Scientist: The site includes the very first residue of the target, a methionine. The target is a DUF3892 domain-containing protein from Blastochloris viridis, and the binder is an antibody Fv.

Target: MAEYQVTHIRLSNGTTHQHITQLAIGGQWYTRQQVVDFIRSGHSFYTQVYGGSKTYLKVVDATPPYVQTFANNTPTDNLLSLPKAA

Starting Fv: VH: EVQLQQSGAELVRPGASVKLSCTTSGFTFSLALMHWVKQRPEQGLEWIGRLDLIIFETKYDPKFQGKATITVDTSSNTAYLHLSSLTSEDTAVYYCDGQSKSNPLAYWGPGTSVTVSS VL: DIVMTQSPSSLTVTTGEKVTMTCKSSQSLYSEPREKNFLTWYQQKPGQSPKLLIYWATKRASGVPDRFTGSGSGTDFTLSISGVQAEDLAVYYCQNVLHLPETFGAGTKLELK

Predicted complex (target, then binder):
Amino acid sequence: MAEYQVTHIRLSNGTTHQHITQLAIGGQWYTRQQVVDFIRSGHSFYTQVYGGSKTYLKVVDATPPYVQTFANNTPTDNLLSLPKAA
Amino acid sequence: EVQLQQSGAELVRPGASVKLSCTTSGFTFSLALMHWVKQRPEQGLEWIGRLDLIIFETKYDPKFQGKATITVDTSSNTAYLHLSSLTSEDTAVYYCDGQSKSNPLAYWGPGTSVTVSS
Amino acid sequence: DIVMTQSPSSLTVTTGEKVTMTCKSSQSLYSEPREKNFLTWYQQKPGQSPKLLIYWATKRASGVPDRFTGSGSGTDFTLSISGVQAEDLAVYYCQNVLHLPETFGAGTKLELK
Repeated sequence: MAEYQVTHIRLSNGTTHQHITQLAIGGQWYTRQQVVDFIRSGHSFYTQVYGGSKTYLKVVDATPPYVQTFANNTPTDNLLSLPKAA
Repeated sequence: EVQLQQSGAELVRPGASVKLSCTTSGFTFSLALMHWVKQRPEQGLEWIGRLDLIIFETKYDPKFQGKATITVDTSSNTAYLHLSSLTSEDTAVYYCDGQSKSNPLAYWGPGTSVTVSS
Repeated sequence: DIVMTQSPSSLTVTTGEKVTMTCKSSQSLYSEPREKNFLTWYQQKPGQSPKLLIYWATKRASGVPDRFTGSGSGTDFTLSISGVQAEDLAVYYCQNVLHLPETFGAGTKLELK
């Protein structure tokens, strides 16, 4: 079992979770679909502010699927609040 | 078709060190984790530790802290297990086990036999 | 360390019989964020490397025959083989893959009469 911190995001033409196209993990960029595949294979992804709690990503089954953070089964904006890269 | 290759059998003296290798041609993009597992003769499996191939972090069973060190050479797609201060308790087969990035599959190497004899 | 207890240590059966073996963990292997039980079963035939059999407690790996069934949740898990065949002679191991260290059970040895 592995847990990975997402540190940065990239978006396309929009500002919602559906527009996140890439996520930075361990200094490397992964596509949304790669992260979806990782989660479906049993790996975890989370956001964490320094000294704070981990908030985990889940796959949202849409077309195409995307990712969003959840706390107590409630979606949160922690992922969208991450630093954005060009 | 993920296949792992492991280095050949080792016959070593007590107090020595060995470096075991596990190579995966073309698989660095498909594996997320590389585990090392010990199996003493006629005995069960013991988890030694793992290397995370995404963030390059290692985790160990506390029992193997100071005994085992896991490293990787990404340019050669080779993971290594270093065993130090060998004793007869280290006589075992050592397996590498690769866990996939994108599906829940695991791929076991053939094992390397290490025999520690005075 | 999380303790994994397998029972029985060995079984002797005839071909065609159903076998059941258990694996109990000292801590729950259920992951709420991932909604899965992180218990893996392996088959190790004599002189061979272990082979993945069952993942997430219940899912058969690719190429594993339907006669193998994993069940259970939390701390209590079962591997069943319906209609045991000669090629099923092996030691079967469970492994915790949720908590560090990723501990194995001691194994259940399956033999034919």

Colleague: Every structure and shift in binding here is predicted, not measured. Numbering is sequential along each chain. Binder residues carry VH or VL; the rest are the target's.

Scientist: VH I54 rests against Y4, Y30 and F38, while VH K101 touches F38 and makes a backbone hydrogen bond to S41. Does VH I54M with VH K101R increase binding, decrease it or leave it unchanged?

Colleague: Predicted binding is about unchanged, so the start remains the running best. VH M54 also reaches I25 and F45, and VH R101 hydrogen-bonds to Y4, but bonds lost elsewhere, to H43 and S44, may offset that.

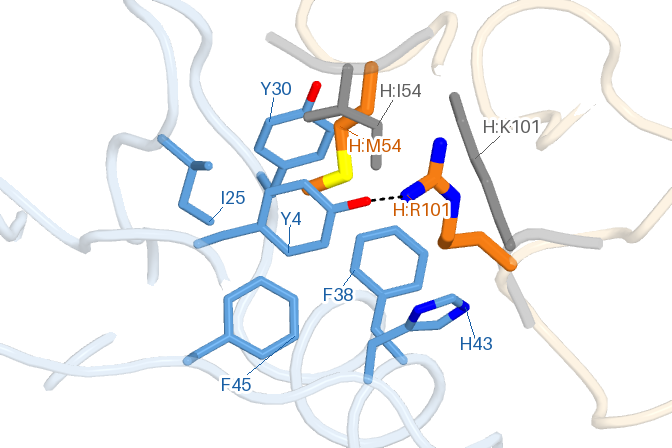
VH I54M and VH K101R near Y4, Y30 and F38, with old side chains gray, new ones orange and target residues blue. In every panel, a dashed line is a polar contact in that particular model; some don't hold up in repeat predictions, and the text doesn't count them.

Scientist: VH S102 grazes D37, F38 and S41. Is VH S102D a stronger binder?

Colleague: No, it is modelled as equivalent and is not kept. The aspartate settles against F38, but repulsion from nearby D37 may cancel any benefit.

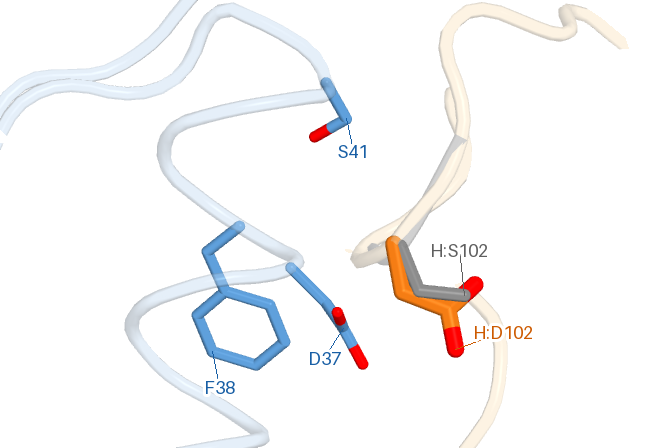
VH S102D beside D37, F38 and S41.

Scientist: In CDR-H3, VH S100 has a backbone bond to H43, next to VH K101 on F38 and S41. Suppose VH S100V and VH K101F are introduced?

Colleague: Probably little difference in computed binding, so neither stays. The ring lies against Y4, F38, H43 and F45 and takes over the H43 bond. VH R50 loses its bond to M1, perhaps balancing the added packing.

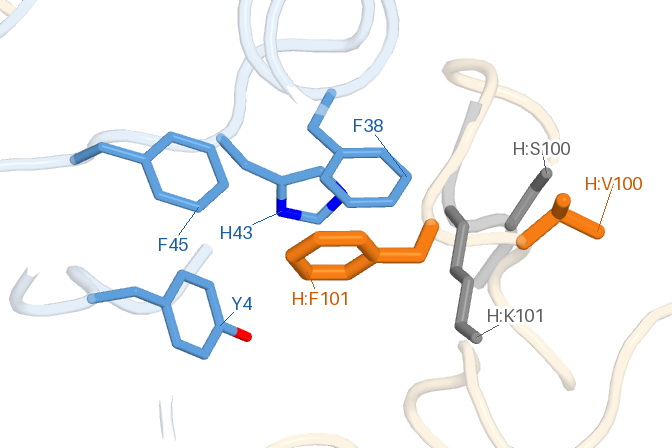
VH S100V and VH K101F with Y4, F38, H43 and F45.

Scientist: VH Q99 touches H43, and VH I54 the aromatic patch of Y4, Y30 and F38. Would VH I54V with VH Q99D be a stronger or weaker candidate?

Colleague: Stronger, the prediction suggests, and it becomes the running best. Valine retains Y4 and F38, aspartate only brushes H43, and VL V97 gains packing against M1. Shorter side chains may let the Fv seat better, though neither change can be credited alone.

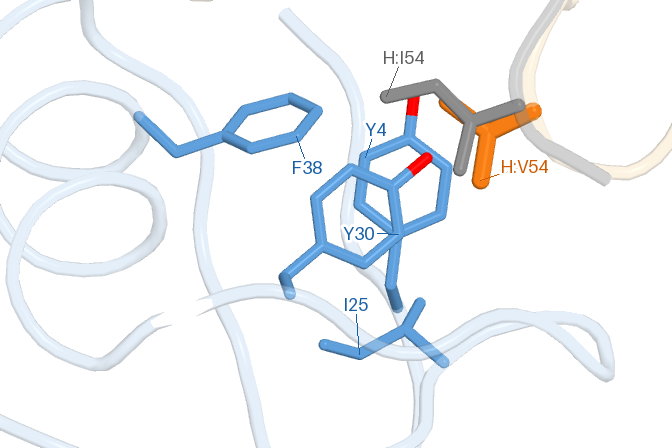
VH I54V among Y4, I25, Y30 and F38.

Scientist: VH A32 now contacts F38 and H43, and VH R50 bonds to the M1 backbone. Does VH A32G with VH R50Y gain or lose affinity?

Colleague: It loses predicted affinity and is dropped. Glycine only skims Y4 and H43, tyrosine finds no lasting partner, and CDR-H3 loses backbone bonds. Removing either support could loosen that loop's hold.

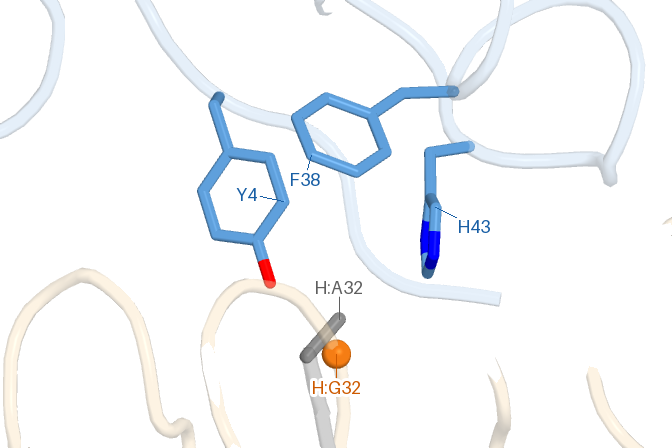
VH A32G near Y4, F38 and H43.

Scientist: VH K101 now bonds to Y30, F38 and S41, while VL E102 hardly meets M1. How would you classify VH K101H with VL E102L?

Colleague: Predicted binding is greatly decreased, with no reliable docking. Histidine may fit poorly where a flexible lysine lies, but removing the VL charge could also matter.

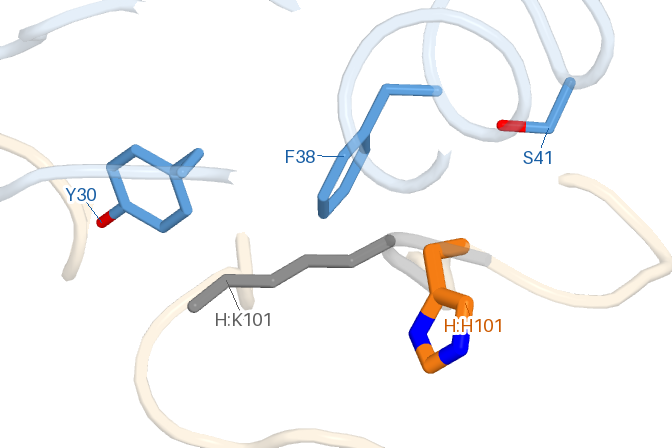
VH K101H with Y30, F38 and S41.

Scientist: Pair VH K101H instead with VH S100Q, replacing the serine bonded to H43. Is that mutant stronger than the running best?

Colleague: No, it is predicted to be far weaker, again without a dependable placement. The shared histidine is a suspect, although it never appears alone.

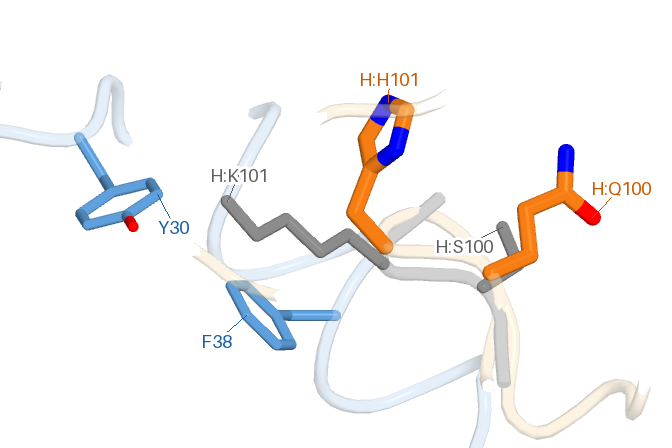
VH S100Q and VH K101H overlaid on the earlier pose, near Y30 and F38.

Scientist: VL P33 leans on Y56. What happens if VL P33L accompanies VH S100Y, at that same H43 contact?

Colleague: Binding is expected to weaken, so neither stays. Leucine keeps Y56, but tyrosine loses the H43 bond, and CDR-H1 loses packing against M1, A2 and H43. The bulky ring plausibly displaces neighboring loops.

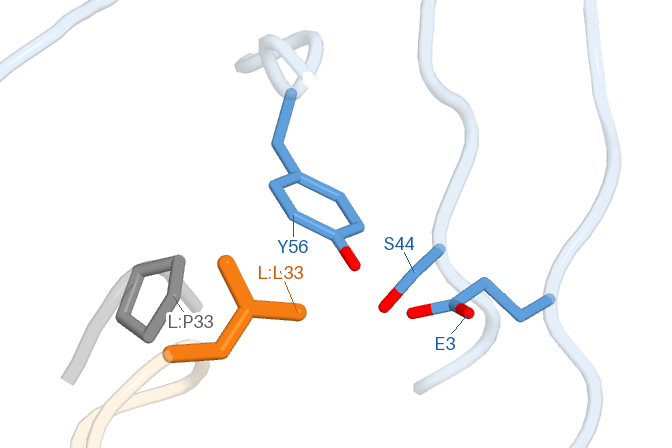
VL P33L beside E3, S44 and Y56.

Scientist: VH P104 sits against S41. Is VH P104A a stronger or weaker candidate?

Colleague: Far weaker, it seems from the prediction, which yields no trustworthy complex. Proline restricts the backbone, so it may hold CDR-H3 in shape against the target's helix.

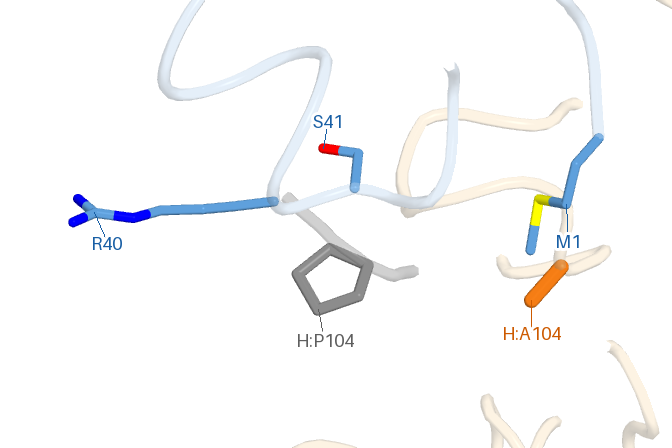
VH P104A overlaid on the earlier pose, with M1, R40 and S41.

Scientist: VH L33 touches M1, A2 and H43, and VH R50 holds the M1 backbone. Does VH L33Y with VH R50Y gain or lose affinity?

Colleague: It loses heavily in computed affinity, and its placement is uncertain. Two rings may crowd the target's N-terminus while sacrificing arginine's hydrogen bond.

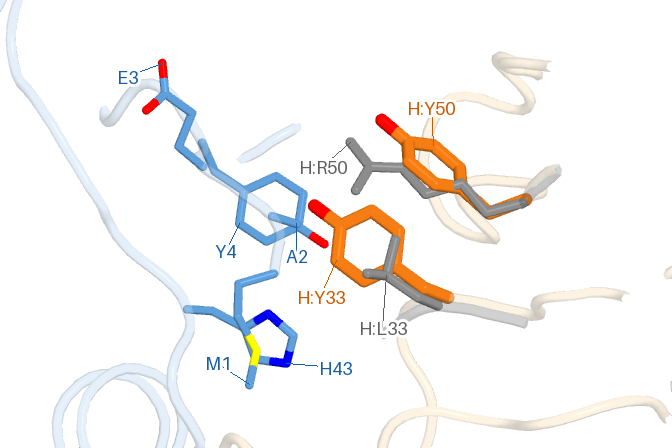
VH L33Y and VH R50Y overlaid on the earlier pose, near M1, A2 and H43.

Scientist: VH S30 has no lasting contact, while VH K101 bonds to Y30, F38 and S41. How do VH S30I and VH K101R together affect binding?

Colleague: Predicted binding is increased, making this the running best. Isoleucine finds no steady partner either, and arginine keeps the F38 and S41 backbone bonds but loses Y30. These contacts don't explain the gain, and the earlier mutant with this arginine only ties.

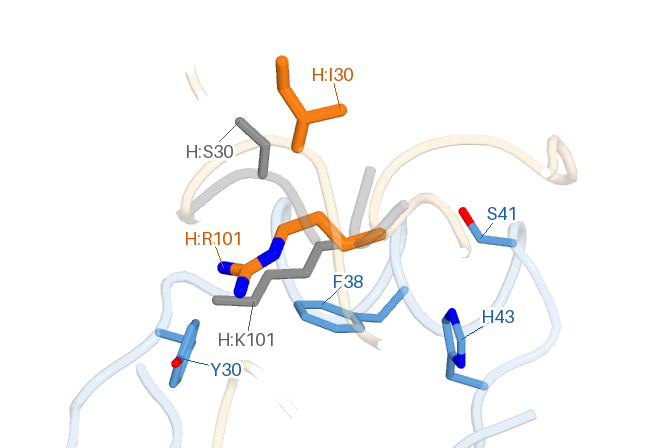
VH S30I and VH K101R with Y30, F38, S41 and H43.

Scientist: In CDR-H2, VH V54 now meets Y4, Y30 and F38, and VH I55 meets Y4. Is VH V54Y with VH I55M stronger?

Colleague: No, it is modelled as much weaker, with no convincing fit. Tyrosine may be too bulky for a patch that accepts valine, isoleucine and methionine, though VH I55M could contribute.

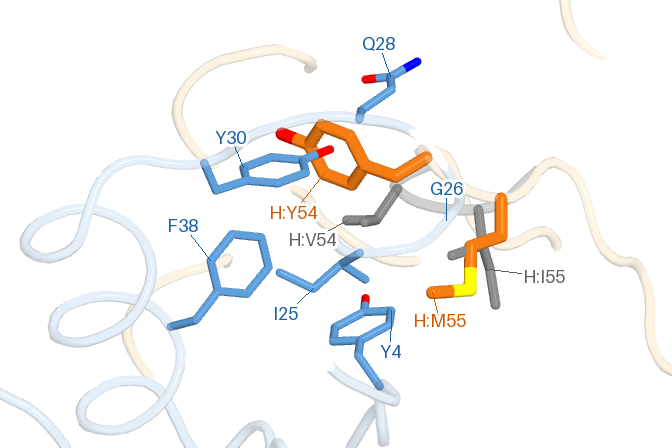
VH V54Y and VH I55M overlaid on the earlier pose, near Y4, Y30 and F38.

Scientist: VH N103 has a backbone bond to S41, while VL R34 forms a salt bridge with E3 and touches Y56. Suppose VH N103K and VL R34Y go in?

Colleague: Predicted binding falls sharply, leaving no reliable contacts to read. Tyrosine cannot form that salt bridge, and lysine might disturb CDR-H3.

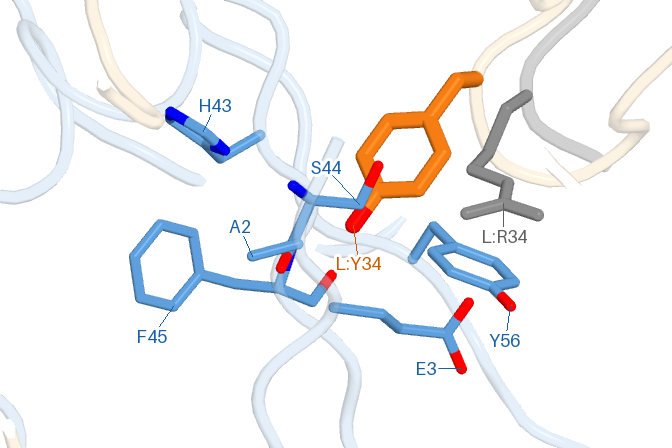
VL R34Y overlaid on the earlier pose, with E3, S44 and Y56.

Scientist: VH L33 lies against M1 and A2, and VH S100 still bonds to H43. Would VH L33V with VH S100H be stronger or weaker?

Colleague: Much weaker by prediction, with no settled arrangement. Valine may fall short of the target's N-terminus, or histidine may crowd CDR-H3.

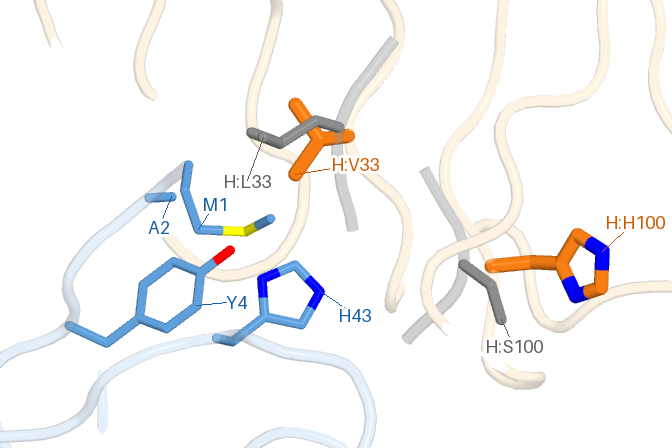
VH L33V and VH S100H with M1, A2, Y4 and H43.

Scientist: VL F38, in CDR-L1, presses against M1. Does VL F38M gain or lose affinity?

Colleague: It gains predicted affinity and is kept. Methionine still touches M1, VH L33 regains H43, and VL R34 trades E3 and Y56 for bonds to the backbones of A2 and G42. A flexible side chain may accommodate M1 better than a rigid ring.

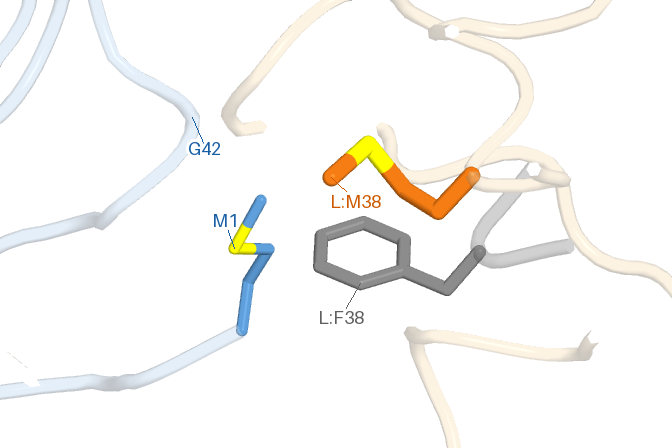
VL F38M beside M1 and G42.

Scientist: Which design is best overall?

Colleague: The one carrying VH S30I, VH I54V, VH Q99D, VH K101R and VL F38M. It is predicted to bind far better than the start, with a confidently modelled interface.

Final Fv: VH: EVQLQQSGAELVRPGASVKLSCTTSGFTFILALMHWVKQRPEQGLEWIGRLDLVIFETKYDPKFQGKATITVDTSSNTAYLHLSSLTSEDTAVYYCDGDSRSNPLAYWGPGTSVTVSS VL: DIVMTQSPSSLTVTTGEKVTMTCKSSQSLYSEPREKNMLTWYQQKPGQSPKLLIYWATKRASGVPDRFTGSGSGTDFTLSISGVQAEDLAVYYCQNVLHLPETFGAGTKLELK

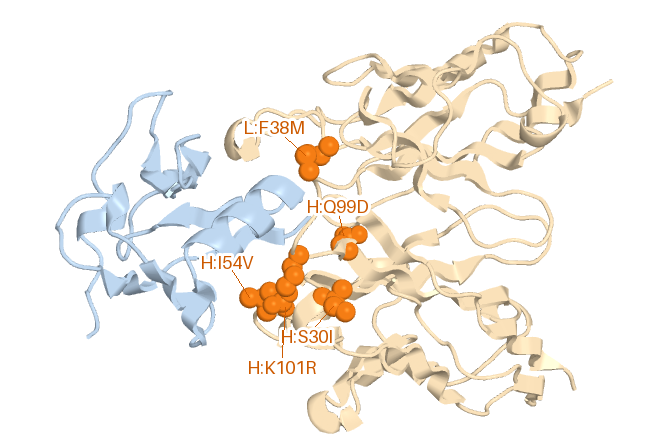
The final complex, with the target pale blue, the binder pale orange and side chains differing from the start as orange spheres.

Scientist: What does this target want from a binder?

Colleague: The predictions favor surrounding M1 with nonaromatic hydrophobic side chains, VH L33 and VL M38, while VH R50 and VL V97 bond to its backbone. The aromatic patch suits aliphatic VH V54 and VH I55, with VH D52 bonding to Y4 and small VH A32 against F38 and H43.

CDR-H3 holds F38, S41 and H43 through backbone bonds, and does best with small VH S100, long, positive VH R101 and rigid VH P104. VL R34 supplies hydrogen bonds, and acidic VL E35 pairs with K58.

Avoid replacing that proline. With less certainty, because these changes come in pairs, the predictions also disfavor tyrosine at VH 33, 50 or 54 or VL 34, large residues at VH 100, and histidine at VH 101.